# Nanobody variants against a YbaB/EbfC family protein

This site on the YbaB/EbfC DNA-binding family protein from Thermomonosporaceae posed a mixed chemical problem. A binder had to satisfy the backbone of an exposed strand, cover neighboring hydrophobic side chains and accommodate both acidic and basic residues. All structures and effects here were computed, not measured, by comparing predicted interfaces.

Target sequence: MSEFGDLANMDIDRLLRISEEYSAKVQEMQERSADLKGHAESKDRRIKVTCTVDGGITDIDIDPRAMRMSAANFAETLKTLIHEANADLQRQLSELMTETYGAEANPLSFKDNQKEAHERVEAAAAMFDRTLEDAMTELSRISKQLGL

Starting nanobody: EVQLLESGGGEVQPGGSLRLSCAASGFTVSSYFMSWYRQAPGKQREWVSTIETDGDTDYAESVKGRFTISRDNAKNTLYLQMSSLRAEDTAVYYCAALYITGKWISWGGNNARMYWGQGTLVTVKP

Folding the sequences together gives this model.
């Protein structure tokens, strides 16, 4: 069968099956990315930060001994840890994207996939920026609650 | 009800000594992280020293070797023995007790509270 005839005879059922397999991979990626957690902890292990793709920062755990540093040093440490937790999450997202879509490097499969992947990364970056502002606001509230 | 009352502040010459006391009521000093903080005029409150529930002590670098924190569980009282005093030690000194459930202060939770005394003034005259 000629190469030209093979392309002309590709049936609708094959195209639908490829589309369905691709949609299943997108759904799997979304479900698995929702379970990812970025982590960071300070050098002395007194401050720990956890973040998720959809929830932003979900946990900040502070050893009471961390309250011995100045307010300025504490804020700078927390800012650094939030950046590091987000970087850890971004690394895991990148690995998941490669695992999920690497075998799909076919032009028929990809503008929508690449756009969705890009939008997911952009959403995570936007969540990080909002989360940092929220964390600084909550740090101020916690300092007031503790009388610092 | 938790209350902390500092005493023992006053004027002293450089190189002199003072002992601050903090009488606690409403809780047992050995059950809390007990700390001293100080605030010089126009400055933020800064940590000075802590004695932990297990008796471990720690000090800010600026006072290490000159100040000693201790407690008397029978009198339910926290102490700060200050020696080799310097002009930069002039401040209002505050007793503080940290209440916490568990090991960690949790983000957004109500699992931690710090109680403060009214403060006692220490003045080191030049």
């Amino acid at each position: 069968m000629s190469e030209f005839g093979d392309l002309a005879n590709m049936d609708i059922d094959r195209l639908l099956r490829i589309s369905e397999e691709y949609s299943a991979k997108v759904q799997e990626m979304q479900e698995r990315s929702a379970d990812l957690k970025g982590h960071a902890e300070s050098k002395d292990r007194r401050i720990k930060v956890t973040c998720t793709v959809d929830g932003g920062i979900t946990d900040i755990d502070i050893d009471p001994r961390a309250m011995r540093m100045s307010a300025a040093n504490f804020a700078e440490t927390l800012k650094t840890l939030i950046h590091e937790a987000n970087a850890d999450l971004q690394r895991q997202l990148s690995e998941l994207m490669t695992e999920t879509y690497g075998a799909e490097a076919n032009p028929l499969s990809f503008k929508d996939n690449q756009k969705e992947a890009h939008e997911r990364v952009e959403a995570a970056a936007a969540m990080f920026d909002r989360t940092l502002e929220d964390a600084m606001t909550e740090l101020s509230r916690i300092s007031k609650q503790l009388g610092l | 009800e938790v209350q902390l009352l500092e005493s023992g502040g006053g004027e002293v010459q450089p190189g002199g000594s003072l002992r601050l006391s903090c009488a606690a009521s409403g809780f047992t000093v050995s059950s809390y992280f007990m700390s001293w903080y100080r605030q010089a005029p126009g400055k933020q409150r800064e940590w000075v020293s802590t004695i932990e529930t297990d008796g471990d002590t720690d000090y800010a670098e600026s006072v290490k070797g000159r100040f000693t924190i201790s407690r008397d569980n029978a009198k339910n009282t926290l102490y700060l023995q200050m020696s080799s005093l310097r002009a930069e030690d002039t401040a209002v000194y505050y007793c503080a007790a940290l209440y916490i459930t568990g090991k960690w202060i949790s983000w957004g939770g109500n699992n931690a509270r710090m109680y403060w005394g009214q403060g006692t003034l220490v003045t080191v005259k030049p």

Numbering is sequential along each chain and follows no antibody scheme. Initially, the binder's CDR3 paired with the target strand at I60 and I62, while its CDR2 residues E52 and D58 formed salt bridges with target arginines.

## CDR3 and the arginine patch

Round 1 combined L to V at position 98 with G to R at position 109. Binder L98 had rested against target P64, and G109 had grazed target Q145. The pair was predicted to destabilize the complex severely. No reliable pose emerged, so the cause remained open.

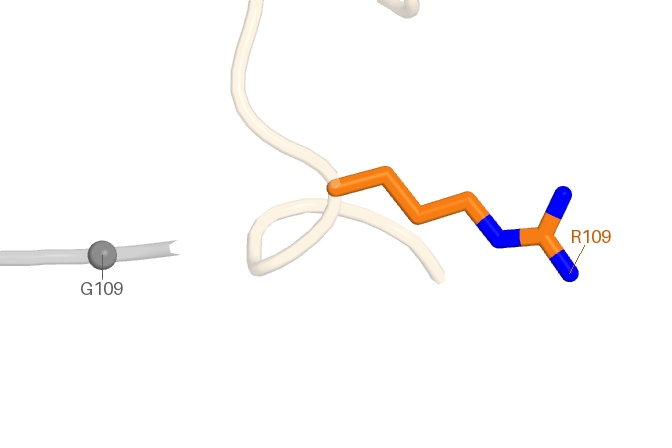
G to R at position 109, overlaid on the baseline pose, with old side chains gray, new ones orange and target residues blue, though none is close enough to appear here. Only one of the repeated predictions is pictured each time, with dashes for its possible hydrogen bonds; the text follows the consensus of the predictions, so the two can differ.

Round 2 changed W to G at position 104, where the indole had lain across target R46, K48, D61, I62 and D63. The replacement was predicted to destabilize the complex. The variant could not be placed with confidence, but losing such broad coverage was a likely cause.

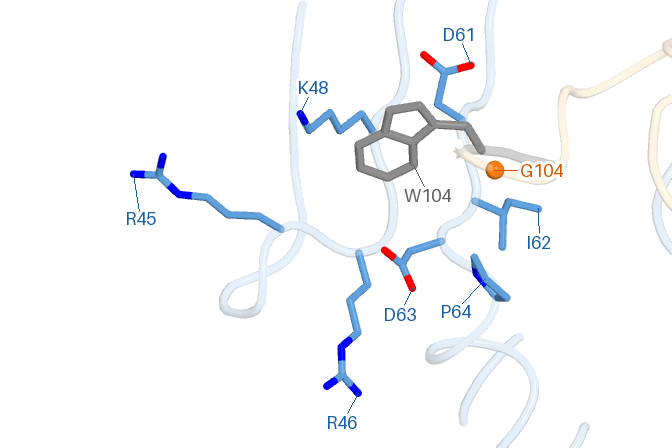
W to G at position 104, with target R46, K48 and D61 through P64.

Round 3 paired E to Y at position 52 with M to F at position 114. Binder E52 had formed salt bridges with target R65 and R68, and M114 had contacted target L146. Strong destabilization was predicted, with no dependable pose. Removing a negative charge beside two arginines plausibly hurt, although the phenylalanine may also have contributed.

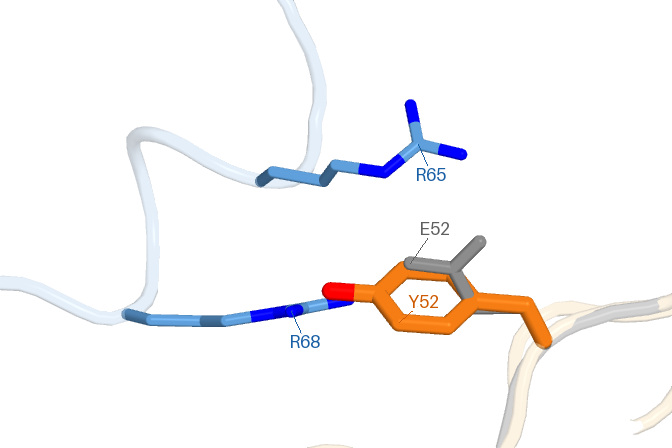
E to Y at position 52, overlaid on the baseline pose beside target R65 and R68.

Round 4 tried I to Y at position 105 with M to F at position 114. Binder I105 had shared a backbone hydrogen bond with target I62 and touched I62 and M67, while M114 had met target L146. The complex was predicted to be far less stable, and its geometry was uncertain. Either aromatic ring may have been too bulky. The starting design remained the baseline.

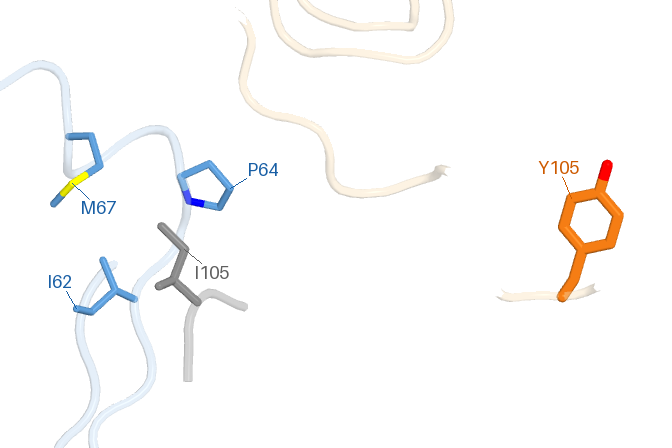
I to Y at position 105, overlaid on the baseline pose near target I62, P64 and M67.

## Along the target strand

Round 5 changed S to K at position 106, where serine had only brushed target I60 and D61. This was predicted to stabilize the complex greatly, and the variant became the baseline. Lysine lay against target D61 and formed a salt bridge with it, suggesting that its length and positive charge suited a carboxylate that serine had hardly engaged.

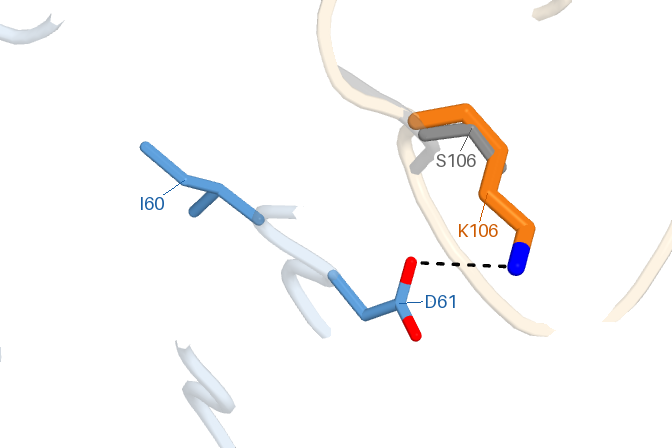
S to K at position 106, with target I60 and D61.

Round 6 combined W to G at position 104 with W to I at position 107. Binder W104 had covered the target patch around D61, while W107 had bonded to the target's I60 backbone and contacted D59, I60, D134, A135 and E138. A large loss of stability was predicted. Isoleucine kept the backbone bond and touched target I60, I62, E138 and I142, but glycine scarcely reached I62. Given round 2, the missing W104 probably explained at least part of the loss.

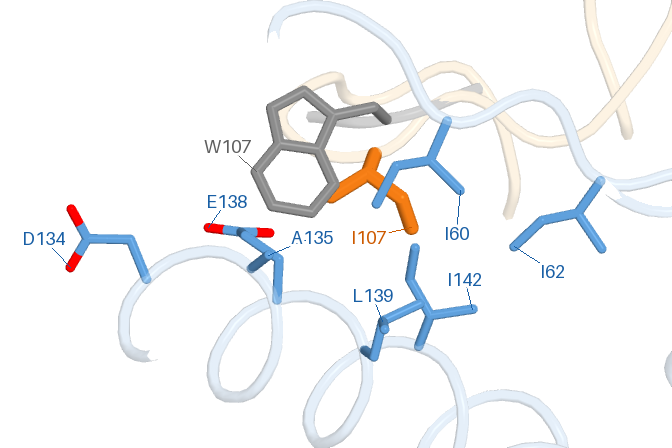
W to I at position 107, among target residues including I60, I62, E138 and I142.

Round 7 introduced T to I at position 57 and G to Y at position 108. Binder T57 had lacked a consistent partner, and the G108 backbone had hydrogen-bonded to target E138. Together the replacements were predicted to stabilize the complex, and both were carried forward. Tyrosine leaned on target I57 and T58 and bonded to the I57 backbone, while binder Y37 gained a bond to the target's M67 backbone. The binder's new I57 made no steady contact, so position 108 seemed the likelier contributor, though it was not tested alone.

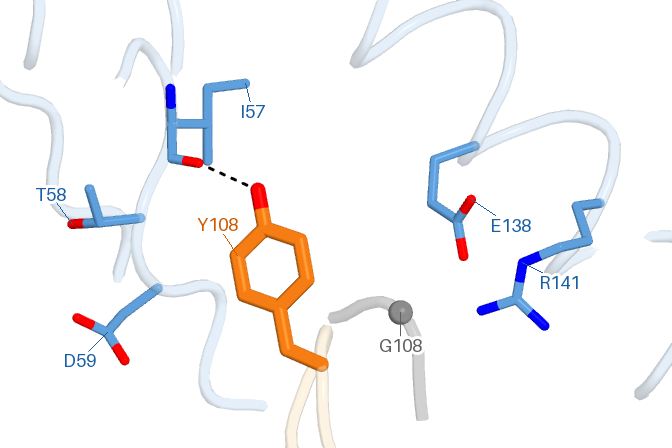
G to Y at position 108, with target I57, T58, D59, E138 and R141.

Round 8 changed W to H at position 104 and I to F at position 105. Tryptophan had spanned target R46, K48 and D61 through D63, and isoleucine had paired with I62. These replacements were predicted to destabilize the complex sharply. Histidine hydrogen-bonded to target D61 but no longer reached R46 or K48, whereas phenylalanine preserved the I62 contacts. Reduced coverage at 104 was one plausible cause, and extra bulk at 105 another.

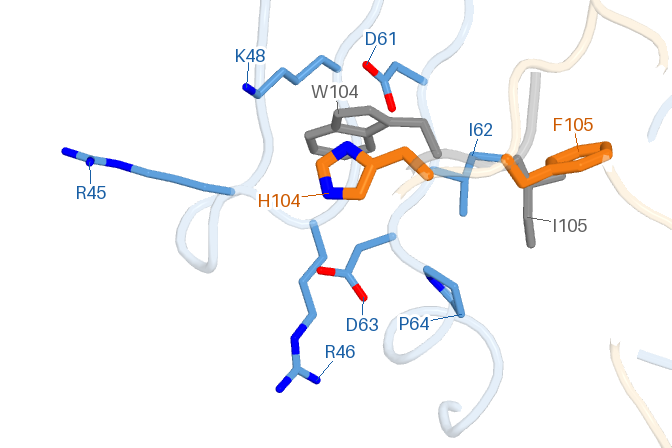
W to H at position 104 and I to F at position 105, with target R46, K48 and D61 through P64.

## The P64–R68 helix and adjoining strand

Round 9 made two replacements, F to L at position 33 and T to V at position 50. Binder F33 had sat against target P64, and T50 had skimmed target R68. Predicted stability was essentially unchanged, so the baseline stood. Leucine touched P64 only lightly, and valine remained marginal to R68, suggesting that neither original side chain was essential.

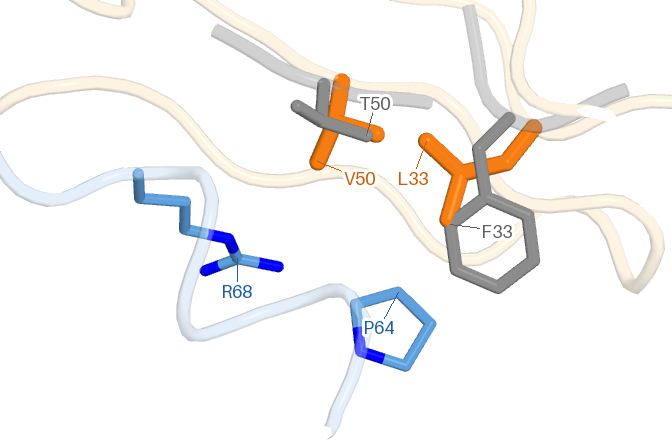
F to L at position 33 and T to V at position 50, with target P64 and R68.

Round 10 changed K to T at position 106 and Y to G at position 108. Lysine had bridged to target D61, and tyrosine had engaged target I57 and T58. The prediction was a heavily destabilized complex. Threonine merely grazed target I60 and D61, and glycine held no lasting contact. Loss of the salt bridge probably mattered, consistent with round 5, though the two effects were not separated.

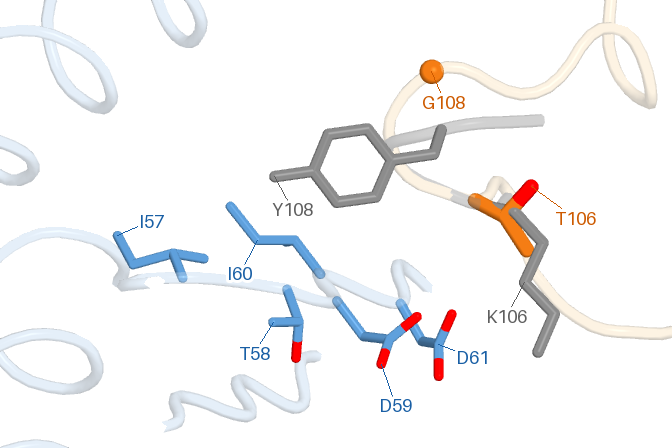
K to T at position 106 and Y to G at position 108, with target I57 through D61.

Round 11 coupled W to L at position 104 with K to T at position 106. Both old residues had contacted target D61, with tryptophan also reaching R46, K48, I62 and D63. The combination was predicted to destabilize the complex greatly. Without a trustworthy pose, lost aromatic surface and lost charge could only be inferred as causes.

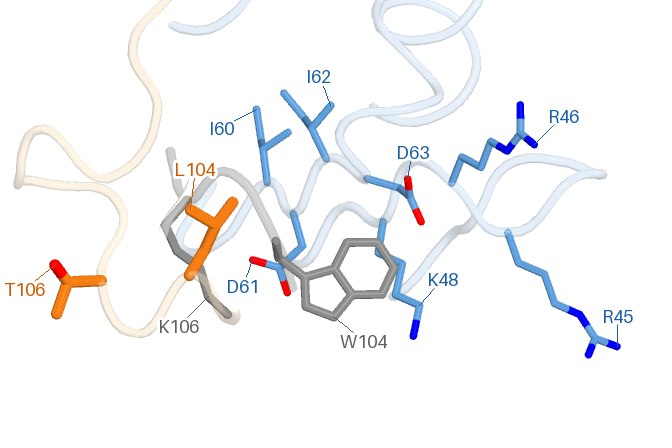
W to L at position 104 and K to T at position 106, overlaid on the baseline pose near target R46, K48 and I60 through D63.

Round 12 changed T to Q at position 50, at the fringe of target R68. The predicted effect on stability was neutral, and the replacement was not kept. Glutamine hydrogen-bonded to R68, but binder Y108 lost its bond to the target's I57 backbone, perhaps offsetting the gain.

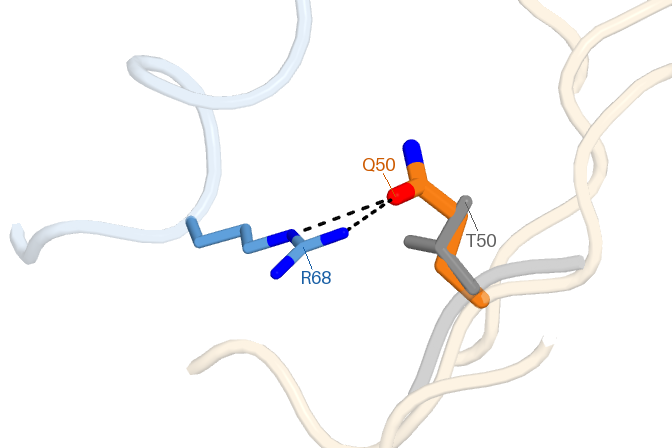
T to Q at position 50, with target R68.

Round 13 combined F to W at position 33 with Y to P at position 108. Phenylalanine had contacted target P64, while tyrosine had bonded to target I57 and rested on I57 and T58. The pair was predicted to stabilize the complex and entered the baseline. The pose shifted, with tryptophan covering target P64 and R65 and proline only brushing T58 and D59. Binder D58 and I105 also gained packing against target R68 and P64, respectively. The larger ring, a stiffer loop or both could have been responsible.

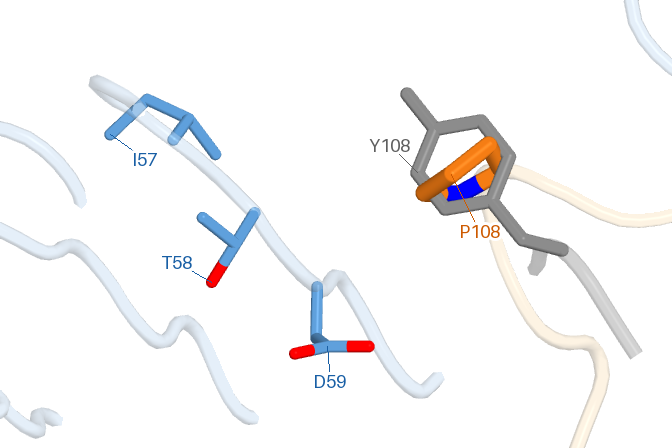
Y to P at position 108, with target I57, T58 and D59.

## CDR3 beside the C-terminal helix

Round 14 changed W to L at position 107, which had bonded to the target's I60 backbone and touched I60 and L139. The complex was predicted to be about as stable as before, and tryptophan stayed. Leucine retained the backbone bond and met target I142, suggesting that strand pairing mattered more here than the indole.

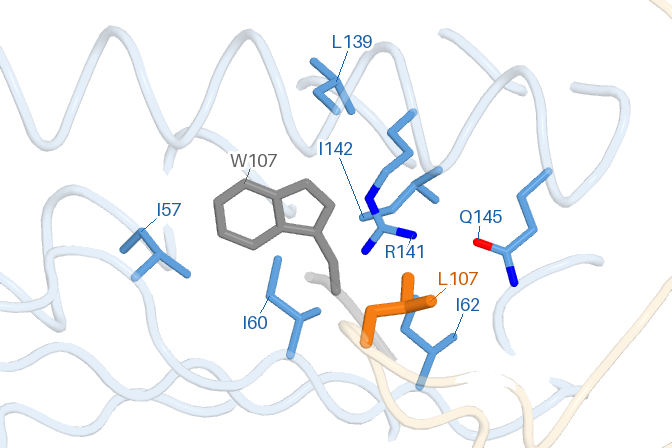
W to L at position 107, with target residues including I60, I62, L139 and I142.

Round 15 changed N to V at position 111, where asparagine had made no persistent target contact. The replacement was predicted to destabilize the complex strongly and was dropped. Valine made only glancing contact with target Q145, which did not explain the result. An altered loop conformation was one possibility.

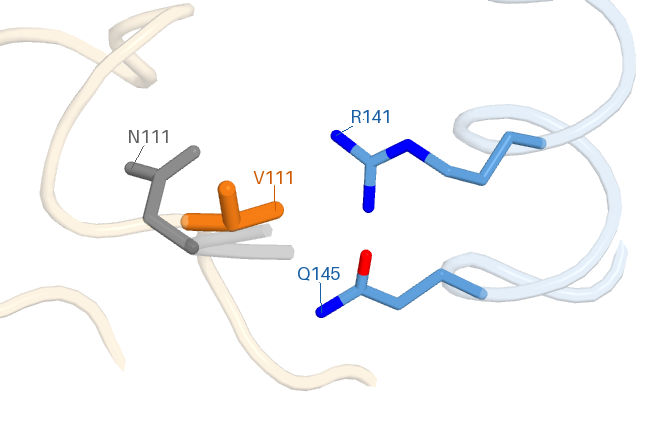
N to V at position 111, with target R141 and Q145.

## The whole interface

The best design was the round 13 variant, carrying W33, I57, K106 and P108. Its interface was modelled with confidence, and its complex was predicted to be far more stable than the starting one.

Final sequence: EVQLLESGGGEVQPGGSLRLSCAASGFTVSSYWMSWYRQAPGKQREWVSTIETDGDIDYAESVKGRFTISRDNAKNTLYLQMSSLRAEDTAVYYCAALYITGKWIKWPGNNARMYWGQGTLVTVKP

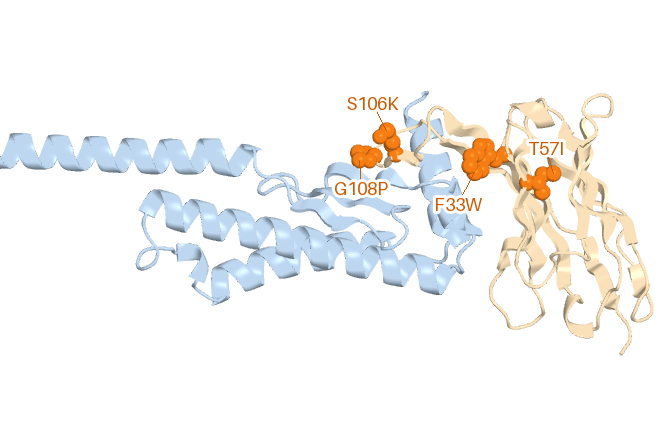
The final complex, with the target pale blue, the binder pale orange and side chains that differ from the start shown as orange spheres.

The predictions favored a CDR3 that paired its backbone at positions 105 and 107 with target I62 and I60. Along that stretch they preferred tryptophan at 104 for broad coverage, isoleucine at 105 and lysine at 106 opposite target D61, while either tryptophan or leucine served at 107. Around the short target helix, the favored design placed hydrophobic W33, L98 and I100 against P64, and acidic E52 and D58 against the arginines. Tyrosine and proline at binder position 108 each appeared in a favorable pair, and position 50 was tolerant.

The predictions argued against shrinking binder W104 or putting valine at 111. They also disfavored removing the charge at 52 or 106, placing aromatics at 105 or 114, and combining V98 with R109, although that evidence came from paired replacements.